Recognition of a YqgE/AlgH family protein by a minibinder

The target is a YqgE/AlgH family protein from Verrucomicrobiales, or possibly one domain of it.

Target sequence: MQNSPDSPIHLEGQLLIADPSLREGIFNKSVILLAEHSGEQGAYGLILNHPTGQTVGDLLNSEEFSVLSHIPVHLGGPVGQEHLTFVAFWIDSTNPDPMQQLRFATRISAQDAITRTQQPGTLVRAFTGYSGWTEGQLENELRHQSWIPTLPSADLLAHRHEKNLWGELLRNISPYHQILAEAPDDIYSN

Starting binder, 66 residues: MYRLRGFSAAQLSRILGLPMPDENGELVVRMEYRPYDLTIRVRAIRRLPNGELEYEVVLTRERRPR

Backbone model:
Amino acid sequence: MQNSPDSPIHLEGQLLIADPSLREGIFNKSVILLAEHSGEQGAYGLILNHPTGQTVGDLLNSEEFSVLSHIPVHLGGPVGQEHLTFVAFWIDSTNPDPMQQLRFATRISAQDAITRTQQPGTLVRAFTGYSGWTEGQLENELRHQSWIPTLPSADLLAHRHEKNLWGELLRNISPYHQILAEAPDDIYSN
Amino acid sequence: MYRLRGFSAAQLSRILGLPMPDENGELVVRMEYRPYDLTIRVRAIRRLPNGELEYEVVLTRERRPR
């Protein structure tokens, strides 16, 4: 009997950089935090670089949530766009591998977000909607090269060029990816 | 596979660290990016009015067997 196939690639905690073939819609030039990757449940992710132009204060207009009111809202994906969710990010500097120091907690309550945003070194982000994959769907999209997975770095917390996040991540991978990142947008349309 | 146009010699030389081919040549750069083999093919496609060449780049990515 042949041994079972190699274990599935598990990408939980990684970023998915959209392939340029995803030219239209919400995923064009997107960077997704892959928050959950389960063979039976599929996958759950949040687009990091698609601002809505609104803040939490625009959506939760009460004094109870005033500490969160300035947090920008991003569109996390096409599913459940009516739901506001929060994610906390922080650095675990006790981990000796700098590529594994970034930690996150998804789908935290608004009350937990209030607490965590007051902790030094913690960043709270807000999203409407999410990106979901059914069982096998992400694996199929990876096979068709729709996404480029990469490990997040601590610089993700300090990154101030979110509209350029896609290109900046690509530029740091290889000369191949740098050419992709620097390609003129117009040459795809003709 | 990607077919990208509109690159200058200066831009591609900076990225690749190599001189770009003239209008009759092709530059092929191969690199490993596990689990893929990556290929960059560069060819001039026209001469611009200022005398500079415009380049096309074809990018391919093939998964290595495991």

The site centers on a helical stretch of the target, where P175, Y176, I179 and L180 form a largely nonpolar surface. Polar groups, including target D19, Q145, H177 and E182, border it. The binder meets this site with four strands and a helix.

All structures and outcomes here are computed predictions, and no binding has been measured. Each candidate is made from the running best, initially the starting design, and compared with it.

1. P35D, in a binder loop, is predicted to be helpful and is carried forward. Neither proline nor aspartate keeps a steady contact with the target, so the contacts do not explain the gain. A change in loop flexibility or charge may contribute.

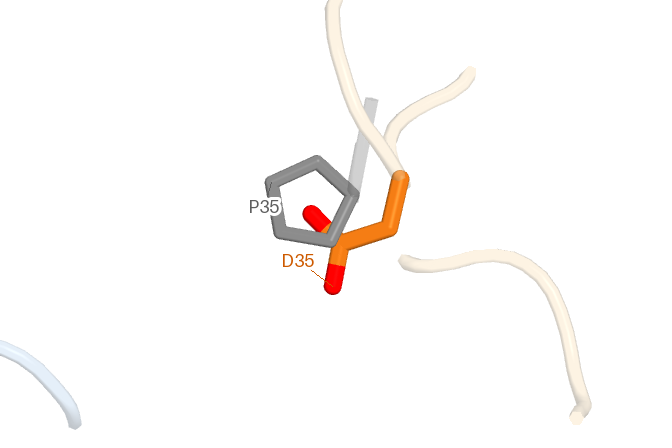
Binder edit P35D, with the old side chain gray and the new one orange; target residues, blue in close-ups, are too distant to appear here. Throughout, dashed lines are the polar contacts of just the one model drawn; only those that persist from model to model count as bonds in the text.

2. L4H and M31Y, in the first and second strands, are predicted to be severely damaging and are dropped. In the running best, binder L4 lies against target A183 and I187, and binder M31 against target P175. The candidate cannot be placed reliably on the target. A polar histidine in a nonpolar patch could be responsible, as could a bulky tyrosine replacing flexible methionine.

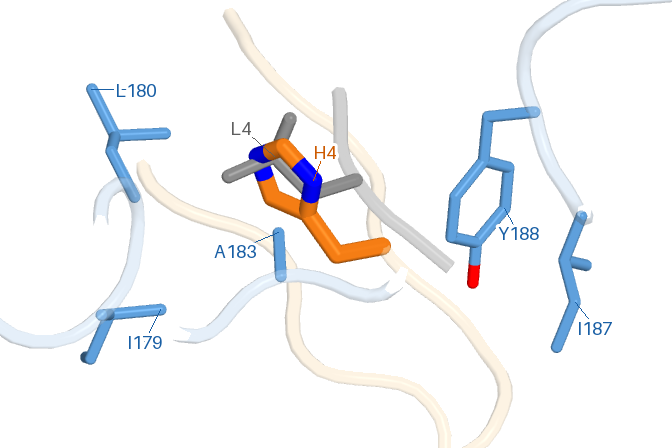
Binder edit L4H with target I179, L180, A183, I187 and Y188.

3. With Q11R, M31L and L38I, the binder is predicted to bind more weakly, so the running best stands. R11, in the binder helix, hydrogen-bonds to the backbone of target E182, a residue the glutamine only grazes. Binder L31 and I38 retain the contacts with target P175 and Y176, respectively. Elsewhere, binder F7 gains contact with target E182, but binder Y2 loses its hydrogen bond to target D19, and binder L12 and I40 lose their respective packing against target I179 and P175. The losses seem to outweigh the gains, though no single edit can be blamed.

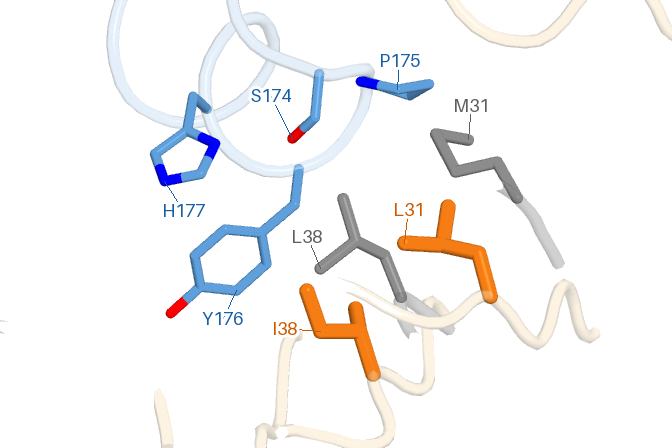
Binder edits M31L and L38I with target S174, P175, Y176 and H177.

4. L16Y, in the binder helix, is predicted to destabilize the complex greatly and is discarded. Leucine only brushes target P175 and I179, yet with tyrosine the binding arrangement becomes uncertain. The ring may crowd the interface or disturb the binder's own core.

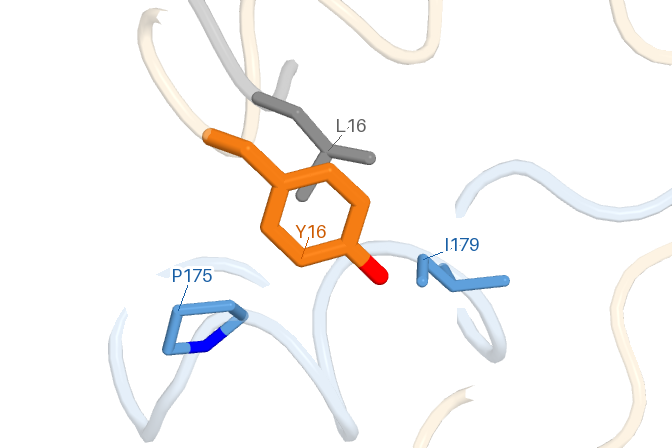
Binder edit L16Y with target P175 and I179.

5. For Y33E with D35P, the predicted effect is negative, and neither is kept. Binder Y33, in the second strand, rests against target I173 and H177, which glutamate scarcely reaches. Losing the ring plausibly costs packing, but D35P also undoes the earlier helpful edit, so the two effects cannot be separated.

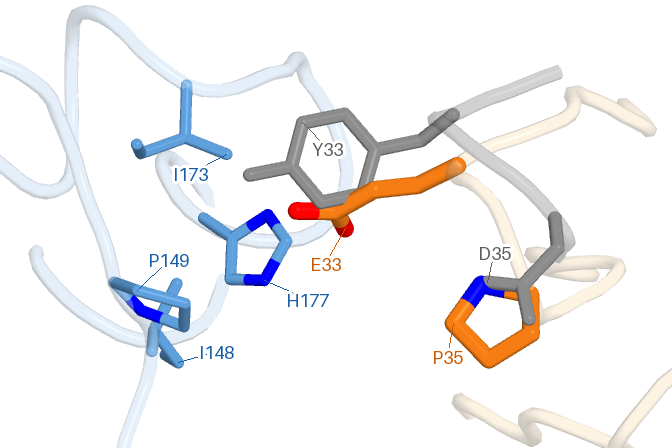
Binder edits Y33E and D35P with target I148, P149, I173 and H177.

6. Y33F alone is predicted to be harmful, and tyrosine stays. Phenylalanine preserves the contact with target I173 but loses that with H177. Since the side chains differ only by a hydroxyl, that group appears to help seat the ring against this partly polar surface.

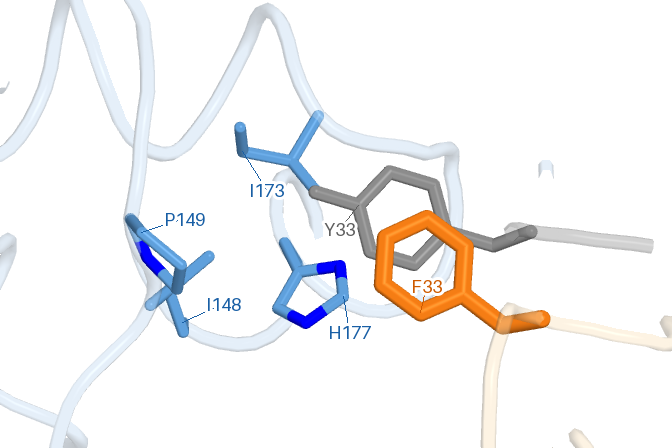
Binder edit Y33F with target I148, P149, I173 and H177.

7. The candidate carrying Y2W and L59K is predicted to bind far more weakly and is set aside. Binder Y2, in the first strand, hydrogen-bonds to target D19 and touches target L180 and I187. Binder L59, in the fourth, covers target Y176, I179 and L180. No dependable model of the complex survives the edits. Tryptophan lacks the bonding hydroxyl, and lysine would bring a charge onto the nonpolar center; either could account for the loss.

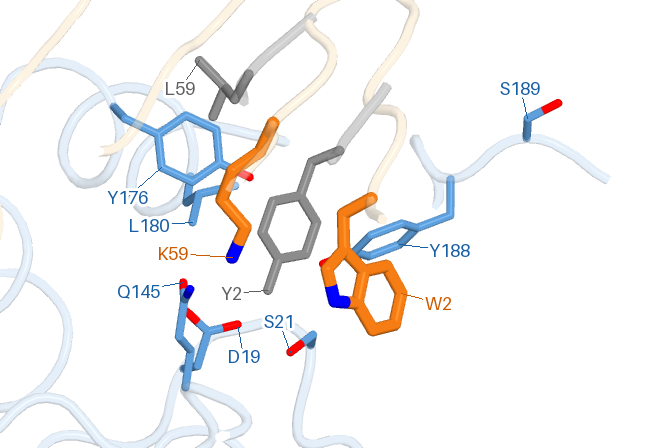
Binder edits Y2W and L59K with target residues including D19, Q145, Y176 and L180.

8. Together, R14H, I15Y and V57Y are predicted to be very harmful, leaving the running best unchanged. In the binder helix, R14 forms a salt bridge with target E182, and I15 fits against target P175, Q178 and I179. Binder V57 meets the same I179 from the fourth strand. The candidate's placement is uncertain. Histidine, shorter and mostly neutral, probably cannot sustain the salt bridge, and two tyrosines may overfill the space around target I179.

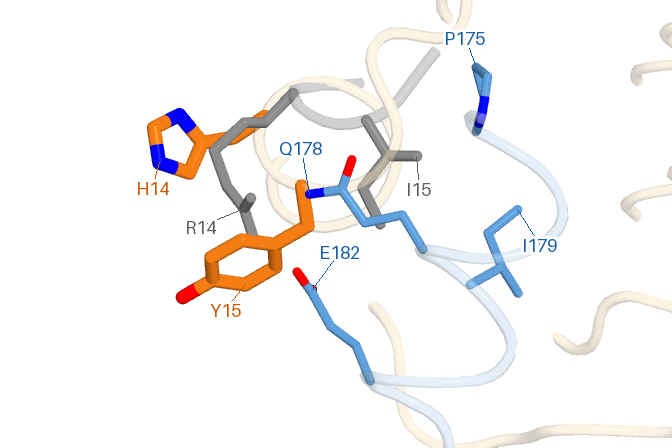
Binder edits I15Y and R14H, overlaid on the earlier design's pose, with target P175, Q178, I179 and E182.

9. Y33R and R63V are predicted to destabilize the complex and are not retained. Arginine at binder position 33 trades the ring's packing against target I173 and H177 for glancing contacts with I173 and S174. Binder position 63, in the fourth strand, stays marginal, grazing target Q145 instead of R143. A new contact between binder M31 and target Y176 evidently does not compensate. The result fits a preference for Y33, although R63V may contribute.

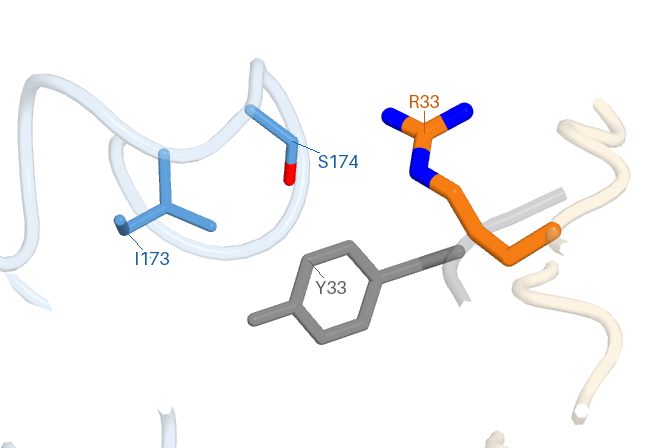
Binder edit Y33R, with the old binder overlaid on the new pose, beside target I173 and S174.

10. R5F, in the first strand, is predicted to be tolerated, with essentially no change, and is not adopted. Both side chains merely skim target P184, which suggests that neither charge nor an aromatic ring matters much here.

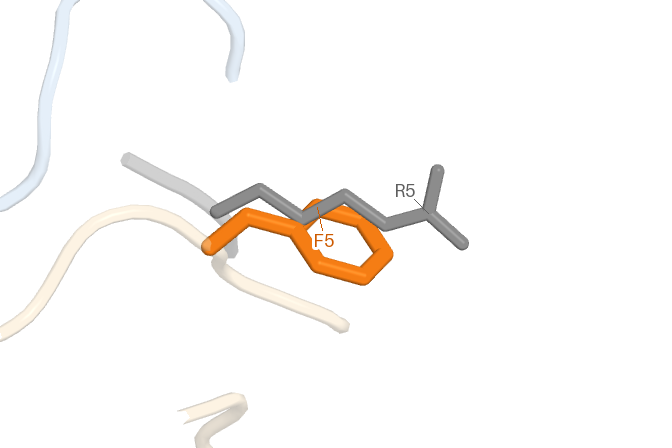
Binder edit R5F, with no target residue near enough to be drawn.

11. L16W has a strongly negative predicted effect, so leucine remains. Its light contacts with target P175 and I179 give way to a complex that cannot be modelled with confidence. As with tyrosine, size is the likely difficulty: a residue that hardly meets the target need not have room to grow.

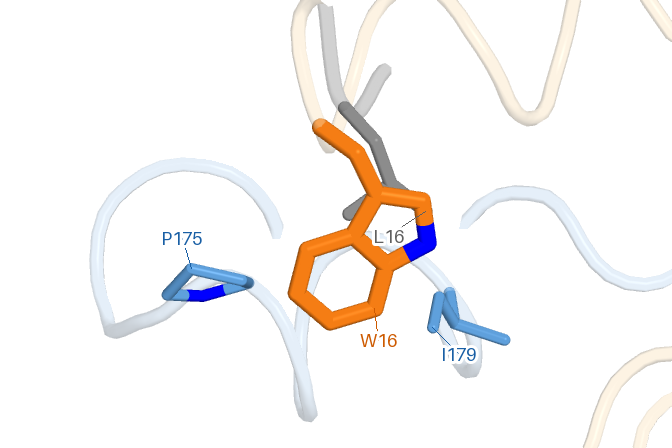
Binder edit L16W with target P175 and I179.

12. F7E, in the first strand, is predicted to be highly damaging and is rejected. Phenylalanine lies across target I179, A183 and P184, all nonpolar. With glutamate, the binder finds no reliable position, probably because the edit both removes hydrophobic surface and leaves a carboxylate without a polar partner.

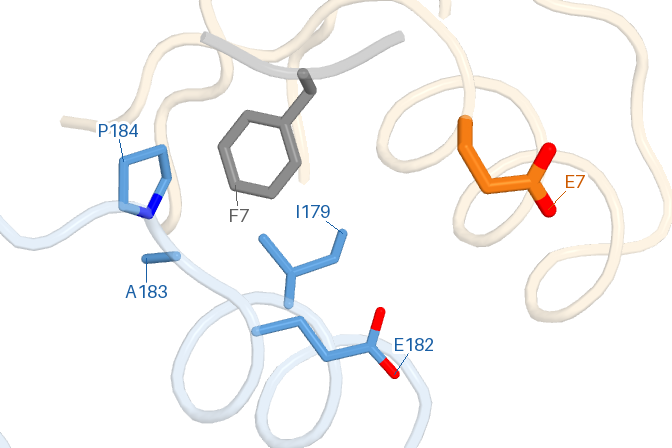
Binder edit F7E, overlaid on the earlier design's pose, with target I179, E182, A183 and P184.

13. With M31E and R34Y, the candidate is predicted to bind more tightly and becomes the running best. Binder E31 keeps methionine's contact with target P175 and adds hydrogen bonds to target S174 and the backbone of Y176. A carboxylate generally suits the exposed backbone amides at the start of a helix. In the binder loop, Y34 keeps arginine's contact with target P149 and adds a hydrogen bond to target Q14. Binder Y33 also gains a hydrogen bond to the target P149 backbone. Either edit, or both, may supply the benefit.

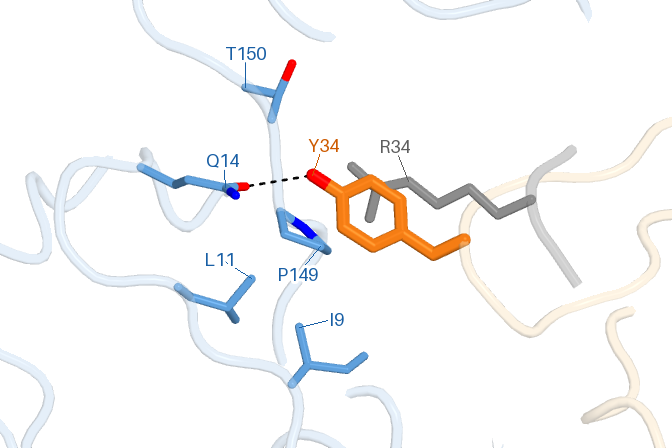
Binder edit R34Y with target I9, L11, Q14, P149 and T150.

14. E31I, L38H and R61T are jointly predicted to be advantageous, and all are carried forward. Binder I31 exchanges glutamate's hydrogen bonds for packing across target S174, P175 and Y176. Binder H38, in the third strand, reaches target H177 as well as Y176. Binder T61, in the fourth, gives up arginine's salt bridge to target D19 and hydrogen bonds to target Q145, but still touches Q145 and hydrogen-bonds to target Y176. Binder M1 and Y2 also lose contacts with target N190 and S189, respectively. A closer fit around target Y176 may outweigh these losses.

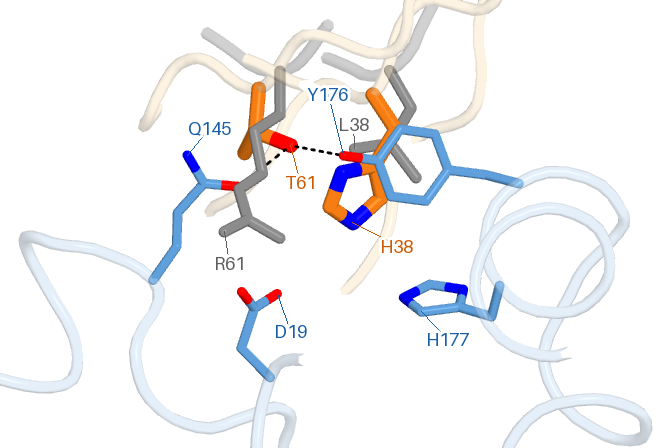
Binder edits R61T and L38H with target D19, Q145, Y176 and H177.

15. H38L is predicted to destabilize the complex sharply, and histidine is retained. Leucine still meets target Y176 but no longer H177. Binder I31 also loses its packing against target Y176, binder Y33 its hydrogen bond to target T150, and binder Y34 its packing against target Q14. This reversal isolates histidine's contribution in the current background and suggests that it helps organize the neighboring contacts.

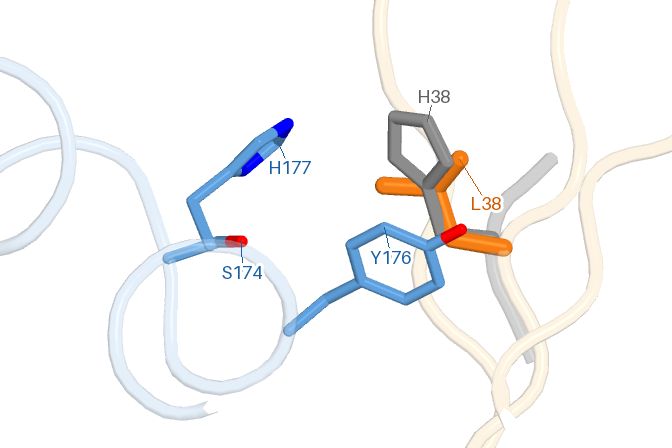
Binder edit H38L with target S174, Y176 and H177.

The overall best is candidate 14, which differs from the start by M31I, R34Y, P35D, L38H and R61T. It is predicted to bind much more tightly than the starting design, through a confidently modelled interface.

Final binder: MYRLRGFSAAQLSRILGLPMPDENGELVVRIEYYDYDHTIRVRAIRRLPNGELEYEVVLTTERRPR

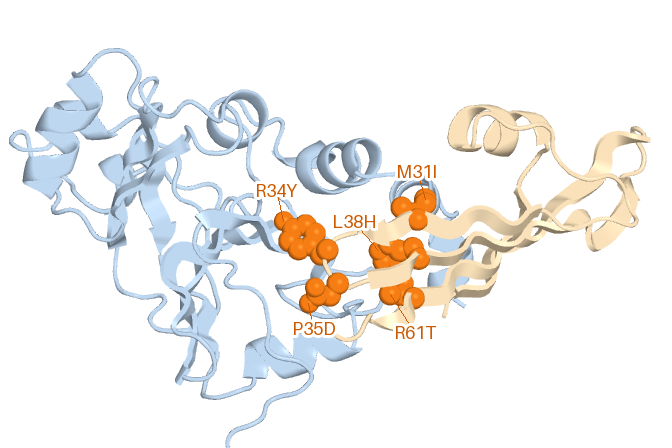
The final complex, with the target pale blue, the binder pale orange and side chains that differ from the start as orange spheres.

The predictions favor a binder that covers target P175, Y176, I179, L180 and A183 with nonpolar side chains, here L4, F7, I15, I31, I40, V57 and L59. Around that center, they favor residues that combine packing with polarity: binder Y2 at target D19, binder Y33 at target P149, T150, I173 and H177, and binder H38 at target Y176 and H177. Single edits support Y33 and H38, as well as aspartate over proline at binder position 35. Binder Y34 at target Q14 and binder T61 at target Y176 fit the pattern, but like I31 they are supported only in combination.

The predictions disfavor large aromatic residues at binder position 16, glutamate at 7, replacing Y33 and restoring leucine at 38. Less certainly, because the edits come in groups, they also argue against introducing charge, polarity or bulky rings at binder positions 4, 15, 57 and 59.